The target was a bacterial tautomerase family protein.

Target sequence: MPFVNIYLPANFTAEVKKEISLSVHHSLMENFGIPENDYFQVIHAMDLEHLIFPERYLDIPHTADLIYIHITCGTGRTMEMKKELYASIAQKINERTKISTNDVIIILNEISWENWSFGEGIAQRVS

Starting minibinder sequence: MSELERDLAKAIRRHARRLSRARRAGDPESARRYAKVLRNFLENYGDFAREQLSPEILRAIEEYQ

Modelled complex:
């Protein structure tokens, strides 16, 4: 079960926010094989002054359309799977919203199952 | 078949090809990881995922844990 935080400009329309959310979820389904109902996201609509980023990083230009996507998941994926996930997310967002792939920043954080509790105050994934 | 289902089927078949490639290359670490992802597809999408996979690939998934 991946947990996703999406930080995006508050002036994005409801339709654009929905397409970004679906792009991330469909990419996780296709590249990580998660079930369709493992849909756990928080969308953070931020005033632009609170989305802080450089105009350029690693020679990649950034604009006022910049999005931060923070994904926390269990361990065990290969580097190739992760690279494919990043590409899939950026491509789907660009295709569905016209937001540049330059403006899509993704951070993937893998944590062991002992660090998860899905309710009832217990760690369901550990014996 | 929906657009999502077509994309999912393509993704399943792509992972199957990567499992095959890792097997032929003698790379069991990569093969194990692709097999794990394919097991997730089988667990979560049942007969839909199984229909995308050859008997050879289904056997390979069980060989790599």

All structures and changes in binding described here were computed, and none was observed in an experiment.

## Trial 1: position 41

Replacing phenylalanine 41 with histidine, in the binder's second helix, gave a design predicted to bind far more tightly. The starting design could not be placed reliably on the target. His41 lay against target Glu30 and hydrogen-bonded to its backbone, which a phenylalanine ring cannot do and which may have anchored the helix. This design became the incumbent.

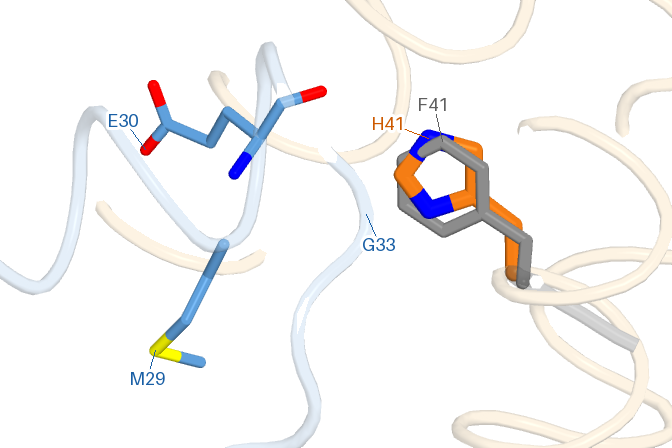
Phenylalanine 41 to histidine near target Met29, Glu30 and Gly33, with the old side chain gray, the new one orange and target residues blue. Each close-up shows one of several predicted models, with close polar atoms joined by dashes; only those that persist from model to model count as bonds in the text.

## Trial 2: position 15

Changing histidine 15 to glutamine, in the first helix, led to much weaker predicted binding. His15 had rested on target Asn31 and hydrogen-bonded to its backbone, whereas the variant had no dependable placement. The ring probably helped seat this particular design, so the incumbent stayed.

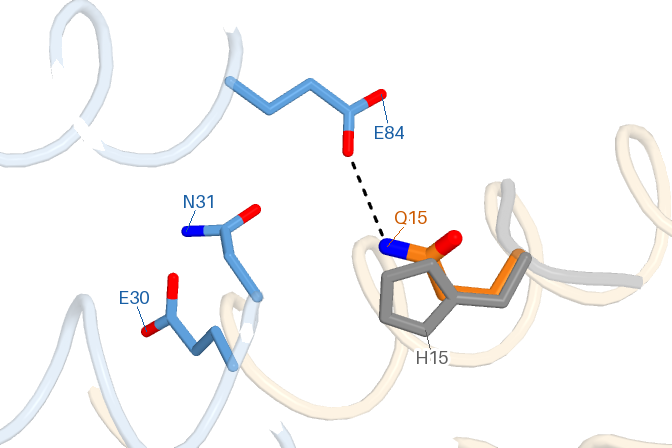
Histidine 15 to glutamine near target Glu30, Asn31 and Glu84.

## Trial 3: position 14

With arginine 14 changed to glutamine, the binder was predicted to bind more weakly. From the first helix, Arg14 had formed a hydrogen bond to target Asn31 and a salt bridge with target Glu84. The shorter, neutral glutamine still hydrogen-bonded to Glu84 but lost the charge pairing and the link to Asn31, which likely explains the decline. Arginine was retained.

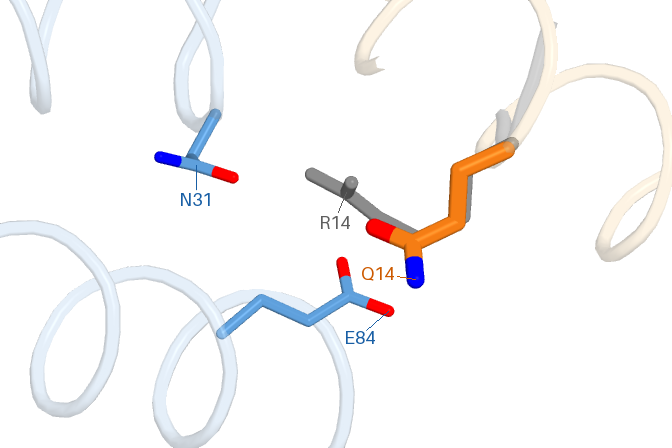
Arginine 14 to glutamine near target Asn31 and Glu84.

## Trial 4: position 37

Valine 37 to isoleucine, in the second helix, weakened predicted binding. Valine had nestled against the hydrophobic target residues Phe32 and Met81, and isoleucine also reached target Gly33. Binder Tyr45 gained contact with target Met29, but binder His15 lost its hydrogen bond to the target backbone. The extra bulk may have nudged the binder out of position, and valine was kept.

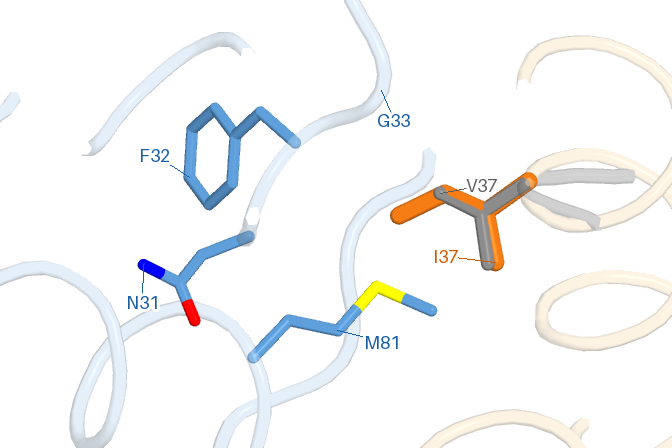
Valine 37 to isoleucine near target Asn31, Phe32, Gly33 and Met81.

## Trial 5: positions 15, 30 and 45

The variant combining histidine 15 to glutamine, serine 30 to lysine and tyrosine 45 to arginine was predicted to bind more tightly and became the incumbent. Gln15 hydrogen-bonded to the backbone of target Glu30 instead of Asn31. In the second helix, where serine had made no lasting contact, Lys30 formed a salt bridge with target Glu80. Binder Arg18, Arg21 and Tyr34 lost their bonds to that glutamate, while binder Glu3 paired with target Arg96. Loop residue 45 only grazed the target before and after.

No single replacement could be credited, but the cost of Gln15 in trial 2 evidently depended on the surrounding sequence.

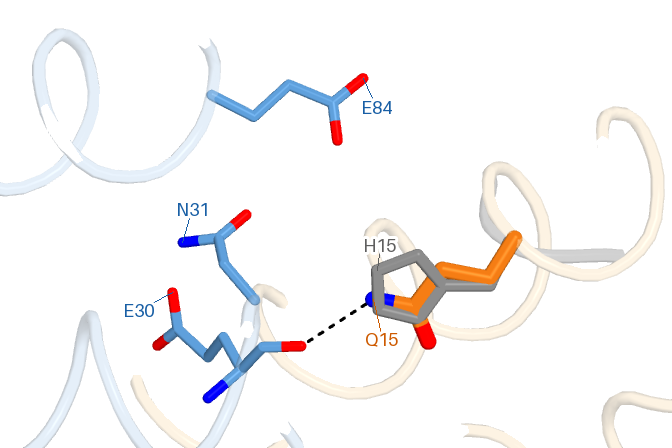
Histidine 15 to glutamine near target Glu30, Asn31 and Glu84.

## Trial 6: positions 11, 33 and 44

Alanine 11 to valine, arginine 33 to isoleucine and asparagine 44 to serine together made predicted binding far weaker. In the first helix, Val11 added contact with target Asn31 to alanine's contact with Glu30. In the second, Ile33 still met target Thr78 but lost arginine's contact with Gly76 and hydrogen bond to the Arg77 backbone. Asn44 had bonded to the backbone of target Gly33 and leaned on Pro35, and the shorter serine did neither. Losing these backbone bonds may have contributed. The incumbent stood.

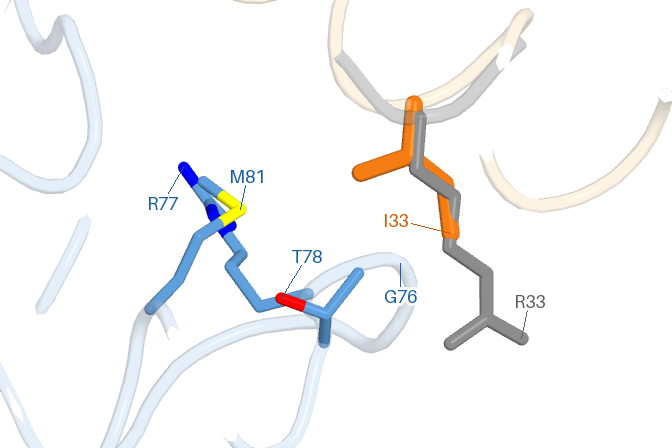
Arginine 33 to isoleucine near target Gly76, Arg77, Thr78 and Met81.

## Trial 7: positions 7, 8 and 37

A design carrying aspartate 7 to tyrosine, leucine 8 to valine and valine 37 to glycine was predicted to bind far more weakly and was dropped. It had no reliable placement. In the first helix, Asp7 and Leu8 had both touched target Glu30, and Asp7 had paired with target Lys92. Tyrosine removed that charge, valine shortened the reach, and glycine left no side chain for target Phe32 and Met81. Any of these could have mattered.

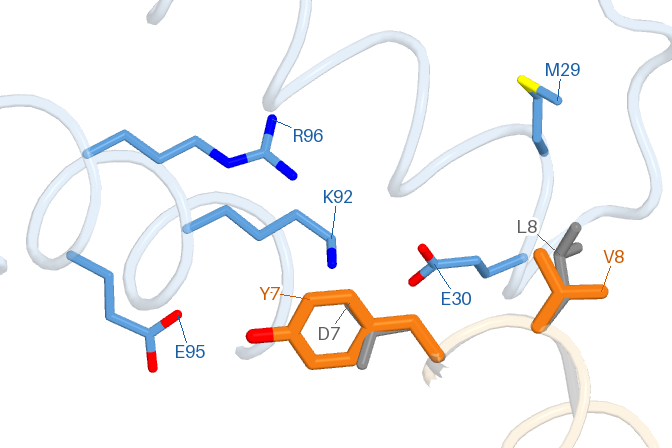
Aspartate 7 to tyrosine and leucine 8 to valine, laid onto the earlier design's pose near target Met29, Glu30, Lys92, Glu95 and Arg96.

## Trial 8: position 23

Arginine 23 to lysine left predicted binding about the same, and the incumbent was kept. Neither side chain at this first-helix position engaged the target persistently. The salt bridge between binder Glu3 and target Arg96 disappeared, suggesting that it was dispensable.

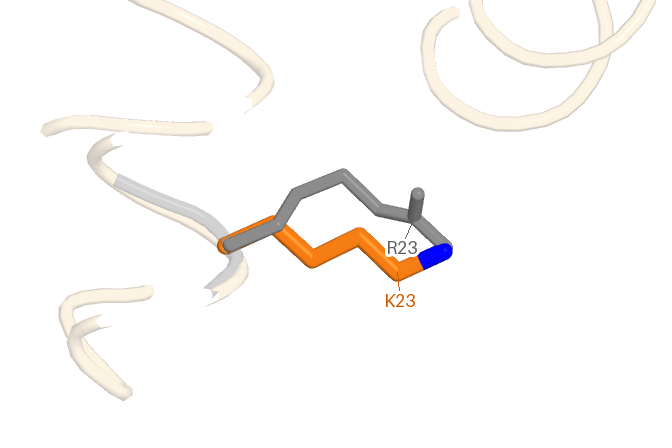
Arginine 23 to lysine, with no target residue close enough to be drawn.

## Trial 9: position 30

After lysine 30 was changed to arginine, predicted binding was essentially unchanged. Both long, positive side chains formed a salt bridge with target Glu80, so charge and reach seemed to matter more than the shape of the tip. Lysine stayed.

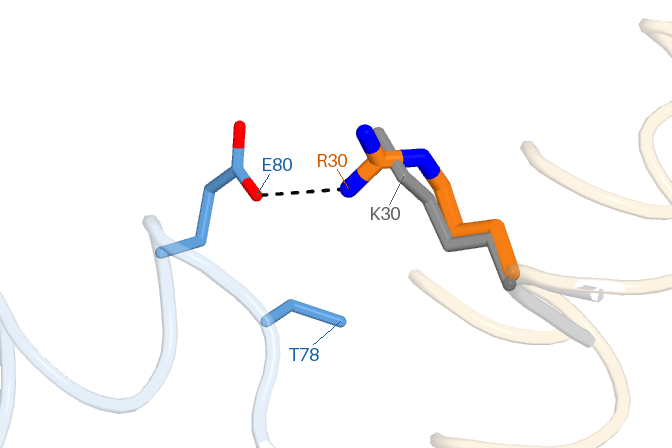
Lysine 30 to arginine near target Thr78 and Glu80.

## Trial 10: positions 18, 33 and 48

Tighter binding was predicted for arginine 18 to histidine, arginine 33 to alanine and phenylalanine 48 to leucine, and all were carried forward. In the first helix, His18 preserved contact with target Glu80 and exchanged arginine's salt bridge to target Glu84 for a hydrogen bond. Ala33 gave up the bond to the target Arg77 backbone and only brushed Gly76, Thr78 and Met81. Residue 48, in the third helix, had no lasting target contact in either form.

The contacts did not explain the gain, though they suggested that losing Arg33 was not by itself the problem in trial 6.

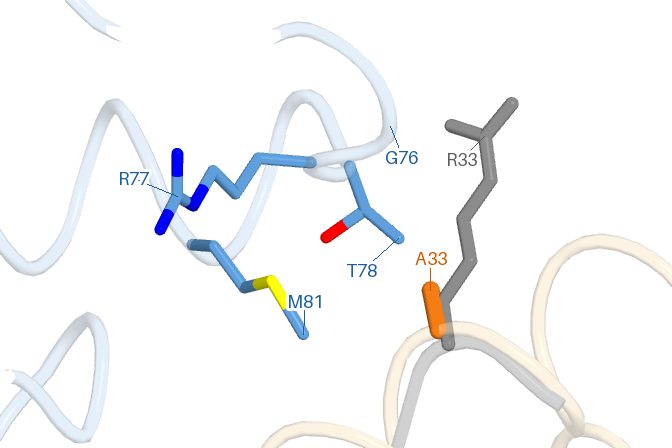
Arginine 33 to alanine near target Gly76, Arg77, Thr78 and Met81.

## Trial 11: position 37

Valine 37 to alanine was predicted to bind more weakly than the incumbent and was set aside. Alanine lost target Phe32 and scarcely reached Met81. New contacts elsewhere, including a salt bridge from binder Arg45 to target Glu36, did not compensate. Since isoleucine had also fared worse, this hydrophobic patch appeared to suit valine's intermediate size.

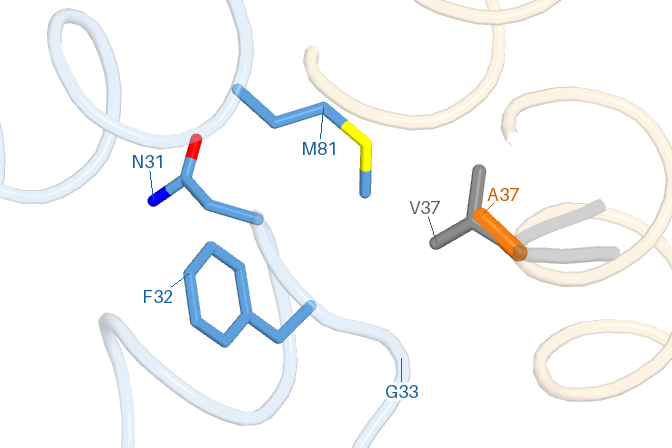
Valine 37 to alanine near target Asn31, Phe32, Gly33 and Met81.

## Trial 12: positions 7, 34 and 41

Combining aspartate 7 to lysine, tyrosine 34 to phenylalanine and histidine 41 to arginine sharply weakened predicted binding, and the incumbent remained. The variant's placement was uncertain. Lys7 reversed the charge that had paired with target Lys92. In the second helix, Tyr34 had lain against target Thr78 and Met81, and phenylalanine lacked its hydroxyl for bonding to Thr78. Arg41 displaced the ring that had bonded to the target Glu30 backbone. Their separate effects were unresolved.

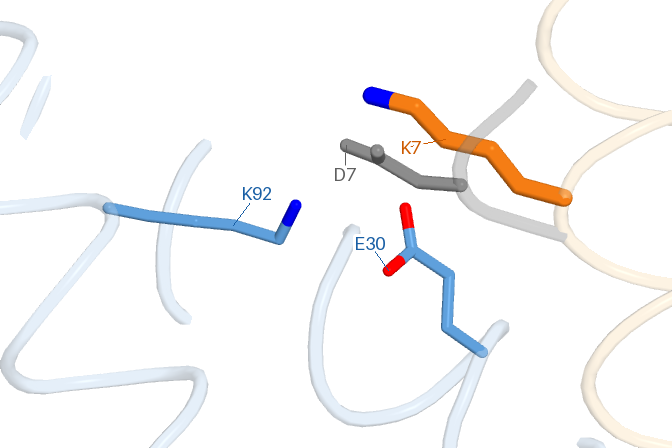
Aspartate 7 to lysine near target Glu30 and Lys92.

## Trial 13: positions 4, 14 and 33

With leucine 4 to lysine, arginine 14 to leucine and alanine 33 to arginine, the design was predicted to bind more weakly and was not kept. In the first helix, Lys4 retained leucine's contact with target His26 but traded hydrophobic contact with Met29 for a salt bridge to Glu36. Arg33 met target Thr78. Leu14 still touched target Glu84 but could bond to neither it nor Asn31, a plausible cost given trial 3.

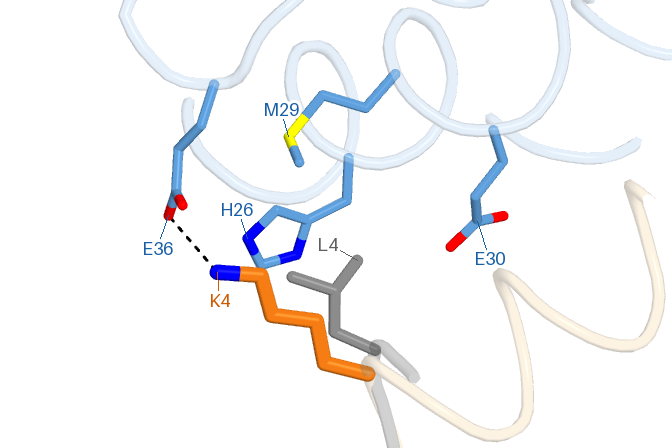
Leucine 4 to lysine near target His26, Met29, Glu30 and Glu36.

## Trial 14: positions 30, 40 and 41

Predicted binding weakened with lysine 30 to threonine, asparagine 40 to arginine and histidine 41 to tyrosine, all in the second helix. Thr30 lost the salt bridge to target Glu80, and Arg40 only skimmed target Gly33, where asparagine had sat closely. Tyr41 hydrogen-bonded to the backbones of target Met29 and Glu30, but binder Asp7 lost its pairing with target Lys92. The lost charge pairs may have outweighed the added backbone bonding. The incumbent was unchanged.

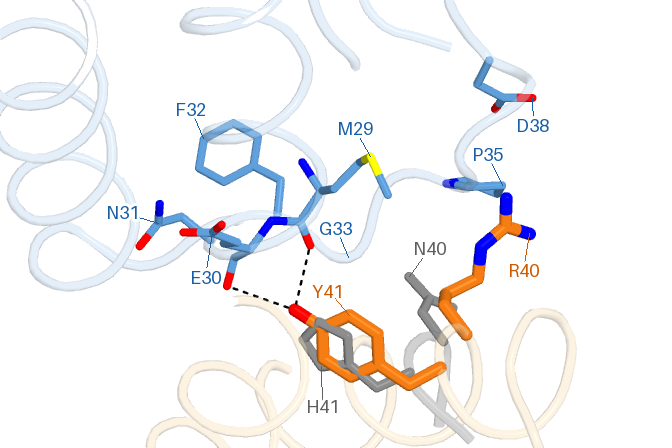
Histidine 41 to tyrosine and asparagine 40 to arginine near target Met29, Glu30, Asn31, Phe32, Gly33, Pro35 and Asp38.

## Trial 15: positions 30, 37 and 44

Lysine 30 to aspartate, valine 37 to arginine and asparagine 44 to valine yielded a design predicted to bind much more weakly, which was discarded. Asp30 could not pair with target Glu80. Arg37 bonded to the backbone of target Phe32, but left Met81 and brought positive charge close to target Arg77. Val44 still touched target Pro35 without asparagine's bond to Gly33. Mismatched charge and lost contacts probably both contributed.

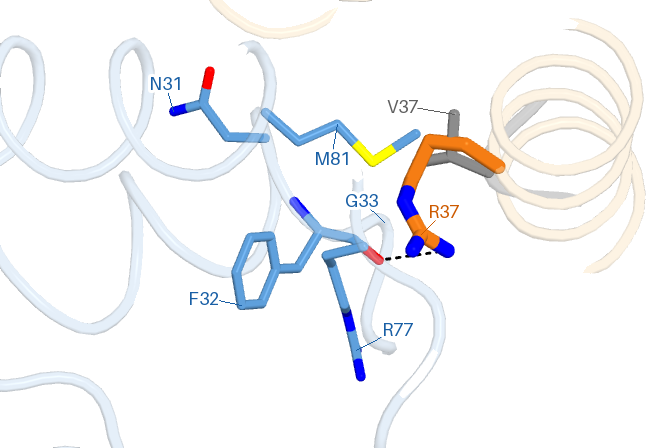
Valine 37 to arginine near target Asn31, Phe32, Gly33, Arg77 and Met81.

## Trial 16: positions 3, 8 and 41

Far weaker binding was predicted for glutamate 3 to aspartate, leucine 8 to asparagine and histidine 41 to asparagine. In the first helix, the shorter Asp3 no longer paired with target Arg96, and Asn8 loosened leucine's contact with target Glu30. Asn41 lost the bond to that residue's backbone. Because the Arg96 pairing had seemed dispensable in trial 8, the losses around Glu30 were the likelier cause. The incumbent was retained.

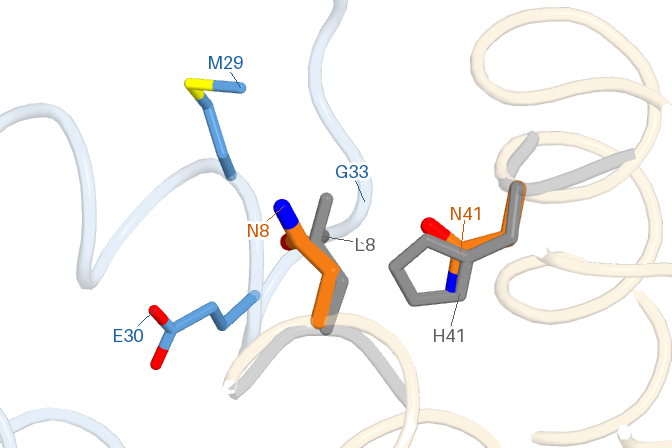
Histidine 41 to asparagine and leucine 8 to asparagine near target Met29, Glu30 and Gly33.

## Final design

The best design came from trial 10 and was predicted to bind far more tightly than the start, with a confidently modelled interface. It carried Gln15, His18, Lys30, Ala33, His41, Arg45 and Leu48.

Final sequence: MSELERDLAKAIRRQARHLSRARRAGDPEKARAYAKVLRNHLENRGDLAREQLSPEILRAIEEYQ

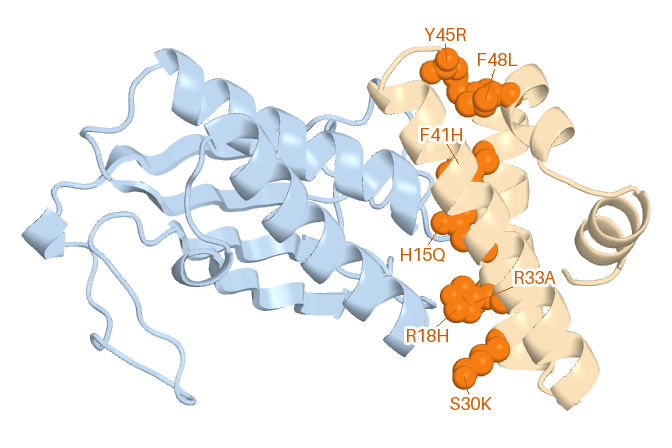
The final complex, with the target pale blue, the binder pale orange and side chains that differ from the start as orange spheres.

## What the predictions favored

The predictions favored a binder whose first two helices gripped the target from Met29 to Pro35 and from Thr78 to Glu84. Single replacements gave the clearest guidance: histidine at binder position 41 to bond to the target Glu30 backbone, valine at 37 against target Phe32 and Met81, and arginine at 14 to span target Asn31 and Glu84. Position 15 needed a backbone hydrogen-bond donor, with glutamine succeeding only alongside other replacements. Lysine and arginine served equally at 30, opposite target Glu80.

Evidence was less direct for keeping the binder's leucines at 4 and 8, alanine at 11, aspartate at 7 facing target Lys92, histidine at 18 by target Glu84, tyrosine at 34 by target Thr78, and asparagines at 40 and 44 beside target Gly33. The predictions argued against enlarging or shrinking residue 37, neutralizing residue 14, and combinations that removed hydrogen bonds from residues 41 or 44 to the target backbone or put like charges near target Arg77, Glu80 or Lys92.